The target is a DUF695 domain-containing protein from Sphingomonadales.

Target sequence: MGLHGPSLSRYRSGMPSSADRALYSNLVIIRWQYADANAGALPDDDTLERMTEFEDAVLEAADHEKYWGSGVAVLTENGVREWRFYTPDTSEFMDNFNRVLADKDAYPIDFQVFDDPEWIALAELQSAQSDGDGDDEDI

Starting minibinder sequence: MKEIEFELPKDDRFRVKYVEVGGRIILEIYDVETDTTYVFIASSKNKRKALQEAYEYFEKEVLR

In silico complex, binder last:
């Protein structure tokens, strides 16, 4: 119930094969707290600019190179923005993540890692949208 | 049919729908080119303002 302010999410709509999911079995969540929980605001322009710089560097490299990480979602609410990746190897993820950001200022981020070989976390994001109330008009 | 037409292309790239859950207005945008779903839960309960708010964030995050 942390939905007093606006919320912004994006995620991949498709799902890779079960073999690819089993290979990229580690879920890495990167969190940037930009405001107090329940502050009810999305990032301000200055914060968004820094987040965009971070995001462009990391997601473009991960998407292009693929072997160390696959970005699947970005979630923003309750004063926190999260970037979610799946990776075959957490240590290799961190090595490449640090390489990509080596010449940039430090960002205020934290990491959390889970074992998710079936990509359940992404599937939950995808299924939450299919459960809308259904009364409202499409465009 | 809608109060506000977004400036999104009306071709087949973006598929947009609007839903209301728990009194909150939710905009879902599917981008066919990137196979990505965007979900915006608006702060305003006014449909017009909620759609304008969602477009603002979509422009900043997607069309930048």

Every structure and binding outcome described here comes from computation rather than measurement.

The first variant carries K2T+E20N, and predicted binding is essentially unchanged. The binder's Lys2 rests against target Glu137, whereas Thr2 finds no lasting partner, and the new Asn20 only grazes target Asp135. The Lys2 contact appears dispensable, and the starting sequence remains the working design.

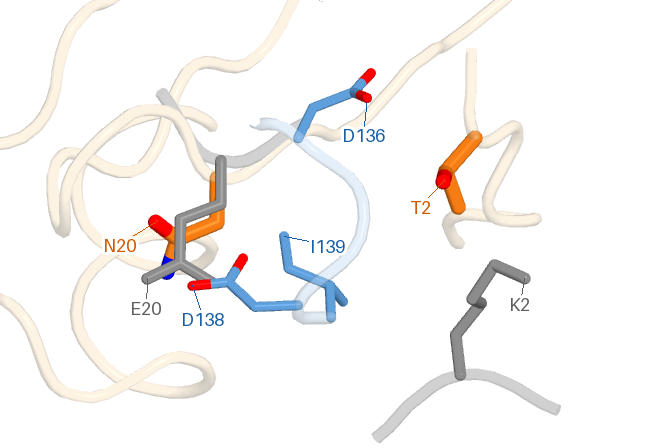
K2T+E20N near target Asp136, Asp138 and Ile139, with the old binder laid onto the new pose, old side chains gray, new ones orange and target residues blue. In every panel, a dashed line is a polar contact in that particular model; some don't hold up in repeat predictions, and the text doesn't count them.

With Y18R+E61K, computed binding goes down sharply. Glu61, on the binder's helix, lies against target Leu8 and forms a salt bridge with target Arg81. Lysine gives up both and turns to target Leu48 and Thr52. Binder position 18 is marginal with either side chain, so the charge reversal is the likelier cause.

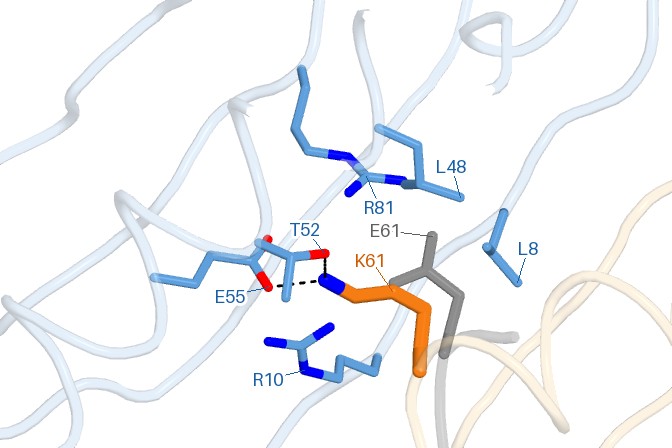
E61K among target Leu8, Arg10, Leu48, Thr52, Glu55 and Arg81.

K2M+Y18R+R24F+S43R is predicted to be tolerated, but is not adopted. The binder's Arg24 hydrogen-bonds to the backbone of target Leu3 and Gly5; phenylalanine offers nonpolar contact with Leu3 instead, which may compensate. Binder Arg43 loses the serine's contact with target Pro6. Since Y18R recurs here without net harm, suspicion of E61K grows.

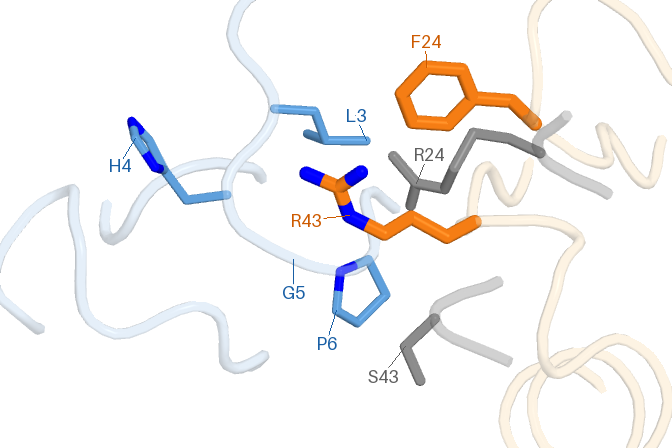
R24F+S43R beside target Leu3, His4, Gly5 and Pro6.

The variant R24Q+E28L+Y38G+E61R comes out far behind in the prediction. The binder loses the hydrogen bonds of Arg24, the Tyr38 ring that lies against target Arg10, and the salt bridge to target Arg81, and its pose shifts. Its new Leu28 does meet target Gln129. With so many losses together, no single mutation can be blamed.

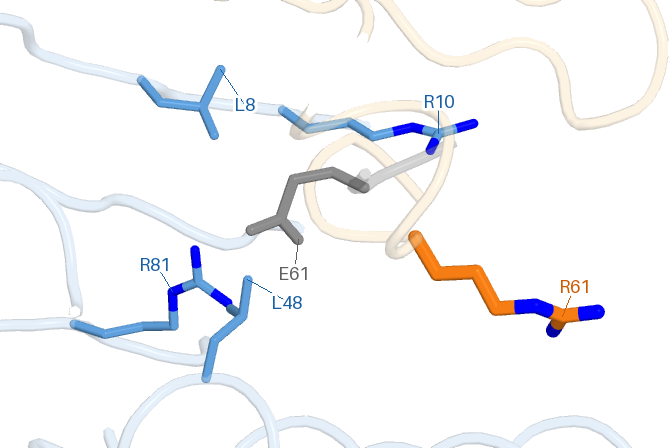
E61R with target Leu8, Arg10, Leu48 and Arg81.

Predicted binding is reduced by K2W+R24L+A42F+Y57L. The binder's Leu24 trades backbone hydrogen bonds for contact with target Leu3, and its Phe42 takes over from its Ser43 against target Pro6. On the binder's helix, Leu57 still reaches target Leu42, with a smaller side chain. The new nonpolar contacts apparently fail to repay what is removed.

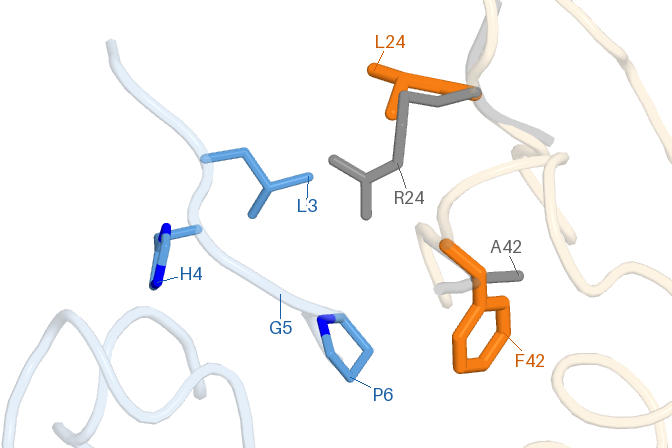
R24L+A42F alongside target Leu3, His4, Gly5 and Pro6.

K2R+E61Y is computed to be unfavorable. The binder's Tyr61 sits against target Leu8 and Leu48 but cannot form a salt bridge with target Arg81. Binder position 2 loses its contact too, a loss tolerated earlier. This suggests that the negative charge at position 61 matters, and that an aromatic ring is no substitute.

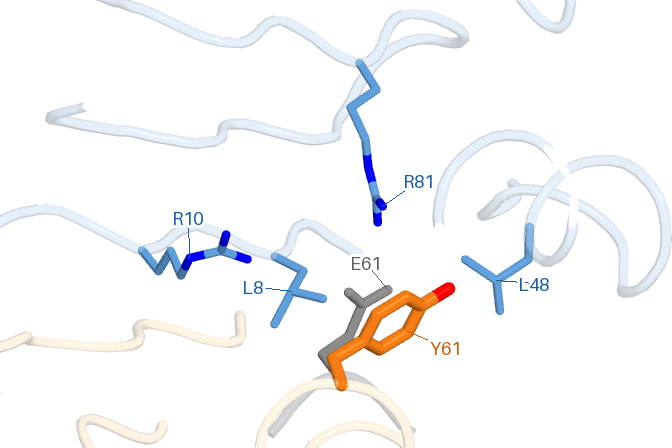
E61Y amid target Leu8, Arg10, Leu48 and Arg81.

With V21Q+Y57R, predicted binding is improved, and this variant becomes the working design. The binder's Arg57 keeps the tyrosine's contact with target Leu42, extends to target Pro43 and hydrogen-bonds to that proline's backbone. A long chain ending in a hydrogen-bond donor plausibly suits this patch, despite the like charge of target Arg81 nearby. Binder Gln21 only brushes target Asp133, though its share is not isolated.

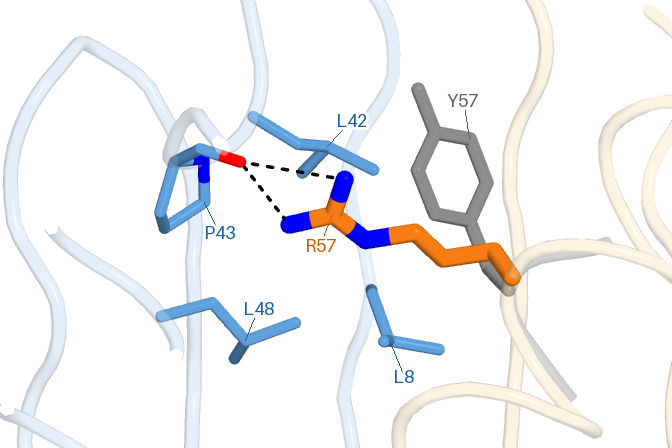
Y57R with target Leu8, Leu42, Pro43 and Leu48.

F40Y+E61K falls behind the new working design in the prediction. The binder's Tyr40 covers target Pro6 and Leu8 just as phenylalanine does, while its Lys61 makes no lasting contact. The salt bridge to target Arg81 disappears, as does the hydrogen bond from binder Arg57. Charge reversal is again the simplest explanation, although the added hydroxyl may contribute.

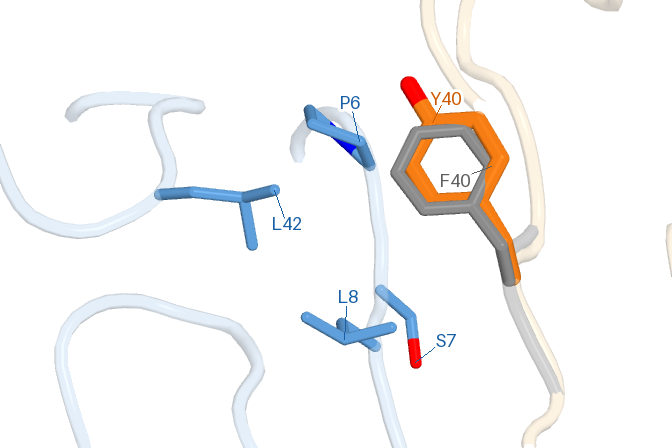
F40Y next to target Pro6, Ser7, Leu8 and Leu42.

Computed binding holds level with Q21R+R64A, so the working design stays. The binder's Arg21 gains a hydrogen bond to the backbone of target Gly132, while its Ala64 forfeits a salt bridge with target Asp56. The two effects may cancel, or both may be small.

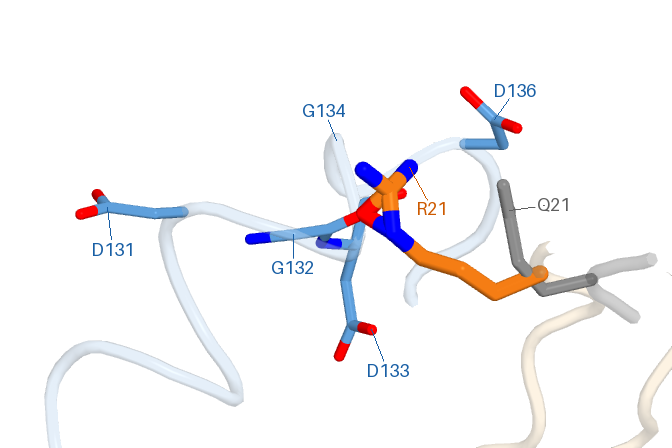
Q21R near target Asp131, Gly132, Asp133, Gly134 and Asp136.

T36I+V39I leaves predicted binding about the same and is set aside. Both mutations lie on the binder's third strand, which pairs backbone to backbone with the target segment from Ser7 to Ser13. Binder Ile36 still meets target Arg10, and binder Ile39 keeps its pairing with target Ser9. Old and new residues are all beta-branched, a shape that suits a strand and may explain the tolerance.

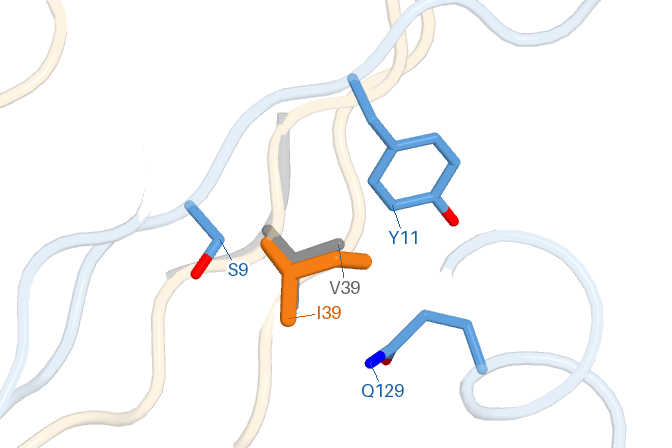
V39I with target Ser9, Tyr11 and Gln129.

The pair D35N+R57W is predicted to be tolerated, without displacing the working design. The binder's Asn35 stays paired with target Ser13 but drops a hydrogen bond to target Gly14. Binder Trp57 spreads over target Leu42, Pro43 and Leu48, and this broader nonpolar contact may make up for the arginine's lost hydrogen bond.

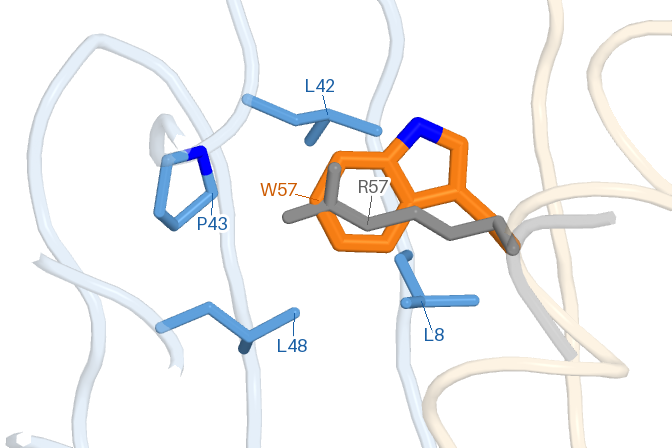
R57W among target Leu8, Leu42, Pro43 and Leu48.

Q21E+V39I draws level in the prediction and is not kept. The binder's Glu21 merely skims target Gly132. Its Ile39 retains the backbone bond to target Ser9, with the side chain now leaning on target Tyr11 instead of Gln129. Position 39 again seems to have room for an extra carbon.

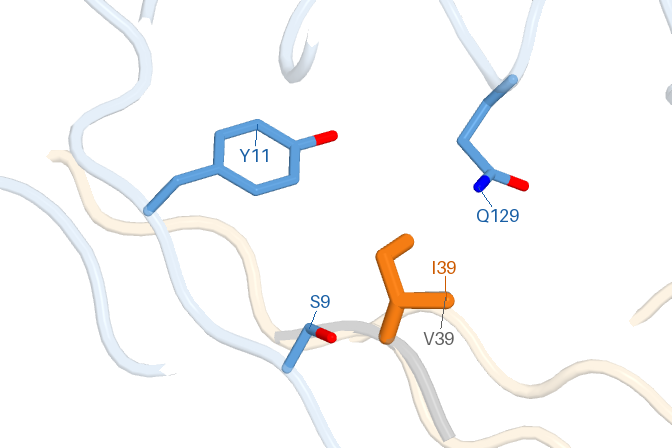
V39I beside target Ser9, Tyr11 and Gln129.

F40P+I41R is predicted to be severely damaging. The binder's Pro40 still touches target Leu8 but no longer Pro6, and the pose shifts. Binder Arg41 gains a salt bridge with target Glu77, which does not rescue the variant. Proline removes both an aromatic ring and a backbone NH, so it probably disturbs the pairing strand, though the arginine may also be at fault.

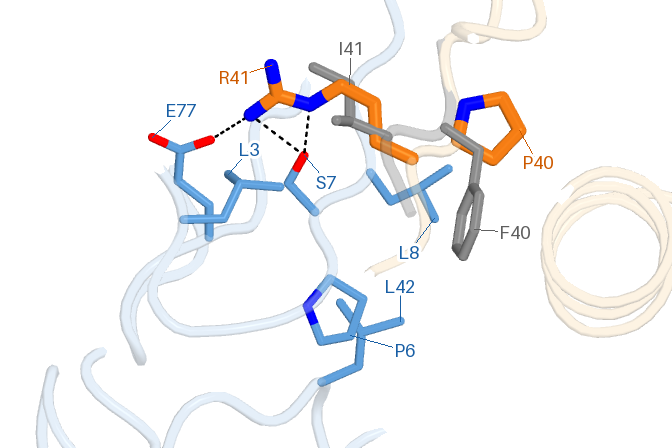
F40P+I41R with target Leu3, Pro6, Ser7, Leu8, Leu42 and Glu77.

For Q21Y+R24N+V39I+F40L, computed binding goes down steeply. The binder's Asn24 makes none of the arginine's hydrogen bonds to target His4 and Gly5, and its Leu40 reaches target Leu8 but not Pro6. V39I and changes at binder position 21 are tolerated in earlier variants, so the shorter side chains at 24 and 40 are the probable causes.

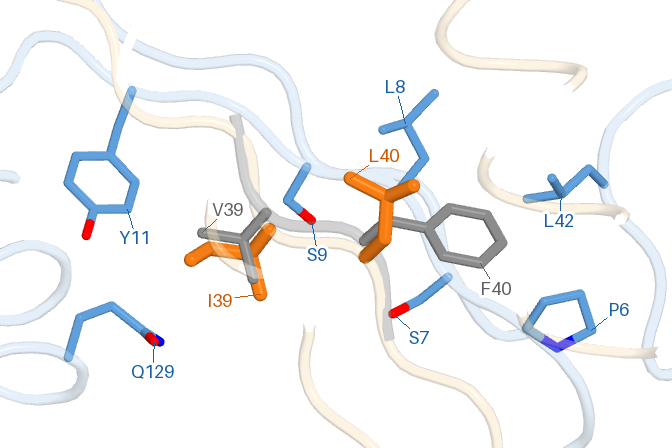
V39I+F40L near target Pro6, Ser7, Leu8, Ser9, Tyr11, Leu42 and Gln129.

Y38D+I41F is computed to be strongly unfavorable. The binder's Asp38 forms a salt bridge with target Arg10, yet its Thr36 loses contact with that arginine, and its Arg24 and Asp35 lose some hydrogen bonding. Binder Phe41 keeps the backbone pairing with target Ser7 and adds nothing. Arg10 may be better served by a flat ring than by an opposite charge, or position 41 may dislike bulk.

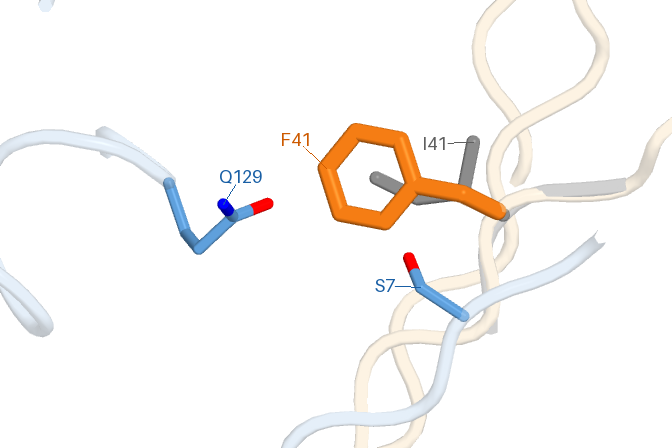
I41F with target Ser7 and Gln129.

M1S+I41V comes out ahead in the prediction and becomes the working design. Binder residue 1 has no lasting target contact in either form, and binder Val41 makes the same backbone bond to target Ser7 as isoleucine. The contacts do not explain this gain.

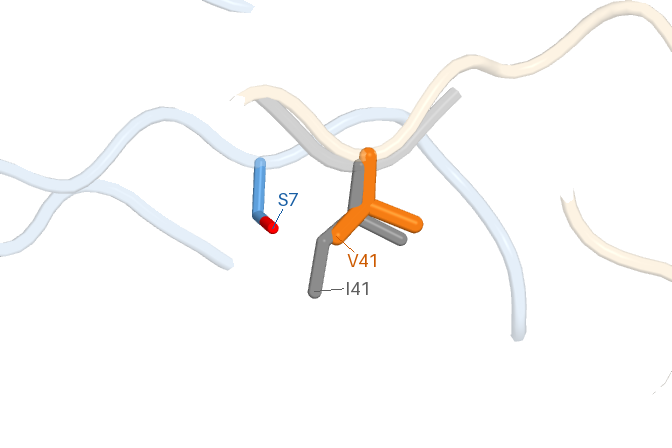
I41V beside target Ser7.

With D11P+Y18M+V19Y+T36I, computed binding goes up, and all four mutations enter the working design. The binder's Ile36 lies against target Arg10 as threonine does, its Tyr19 only grazes target Gln129, and its positions 11 and 18 stay out of contact. Binder Glu28 now meets Gln129, while binder Ser43 leaves target Pro6. These small changes offer no clear explanation; an effect on the binder's own fold is possible.

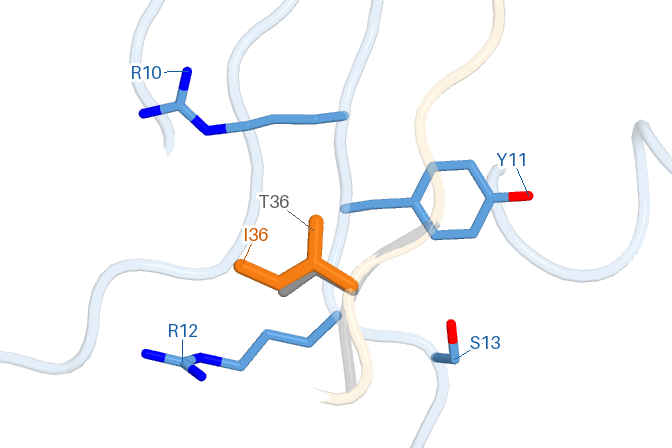
T36I alongside target Arg10, Tyr11, Arg12 and Ser13.

D35H+T37S+V39T+K60R reduces predicted binding. The binder's His35 loses the hydrogen bond to target Gly14, its Ser37 keeps only part of the bonding to target Ser13, and its Thr39 moves from target Tyr11 to Gln129. Binder Arg60 preserves the lysine's salt bridge with target Asp45 and contact with target Leu48, so the cost more likely arises along the strand.

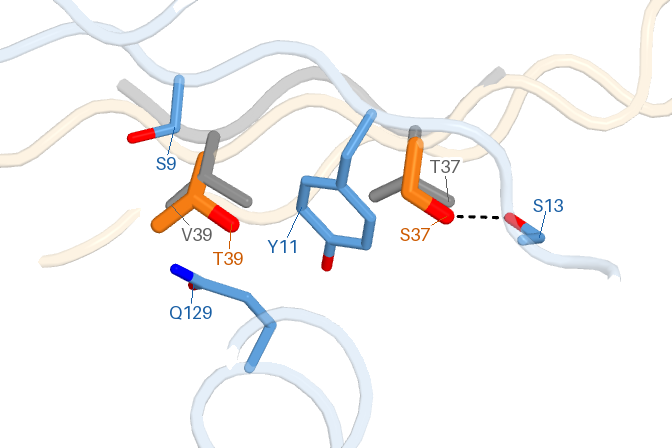
T37S+V39T with target Ser9, Tyr11, Ser13 and Gln129.

The variant K17A+E20I+D35E+R57W is predicted to be damaging. The binder's Glu35 keeps its negative charge but misses the hydrogen bond to target Gly14. This time binder Trp57 leaves target Leu42 and Pro43 for Leu8, which may be why this variant fares worse than the earlier one with tryptophan. New contacts, including binder Ile20 against target Ile139, do not compensate.

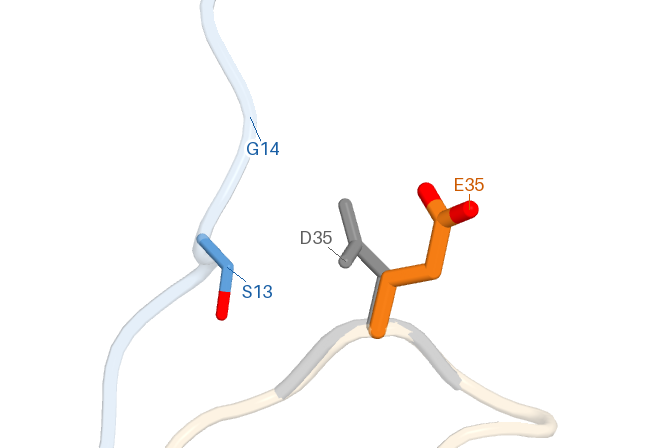
D35E near target Ser13 and Gly14.

The best design overall is therefore the working design that carries M1S+D11P+Y18M+V19Y+V21Q+T36I+I41V+Y57R. Its predicted binding is greatly improved over the start, and its interface is modelled with confidence.

Final sequence: SKEIEFELPKPDRFRVKMYEQGGRIILEIYDVETDITYVFVASSKNKRKALQEAYERFEKEVLR

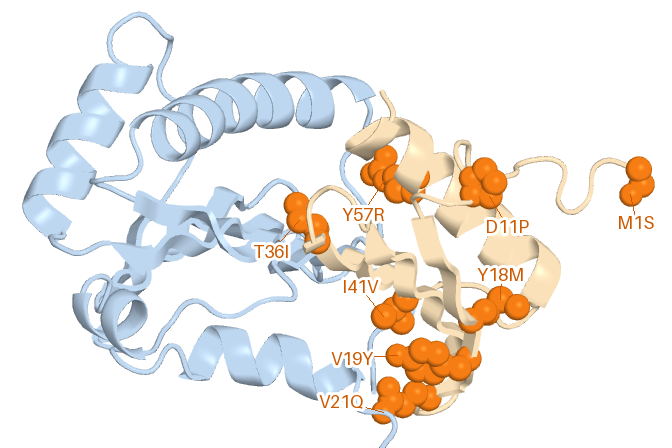
The whole final complex, with the target pale blue, the binder pale orange and side chains that differ from the start as orange spheres.

Against this target, the predictions favor a binder strand, residues 35 to 41, paired with the target backbone from Ser7 to Ser13. Along it, binder Asp35 and Thr37 supply hydrogen bonds around target Ser13 and Gly14, binder Ile36 and Tyr38 lie against target Arg10, and binder Phe40 covers target Pro6 and Leu8. Valine or isoleucine suits binder position 39, and valine is the best-supported choice at 41.

On the binder's helix, the predictions favor an acidic Glu61 facing target Arg81, a basic residue at 60 facing target Asp45, and Arg57 reaching across target Leu42 to the backbone of Pro43. Binder Arg24 holds the target backbone near Gly5, although phenylalanine is tolerated there in one combination. Binder positions 2 and 21 appear permissive.

The most consistent warning is against replacing the binder's Glu61, since every variant that does so has reduced predicted binding. Variants that replace its Tyr38 or Phe40, put a large residue at 41, or put glutamine, asparagine or leucine at 24 also fall behind, always in the company of other mutations. A new salt bridge is no assurance of a computed gain when it comes with the loss of an aromatic ring from the pairing strand.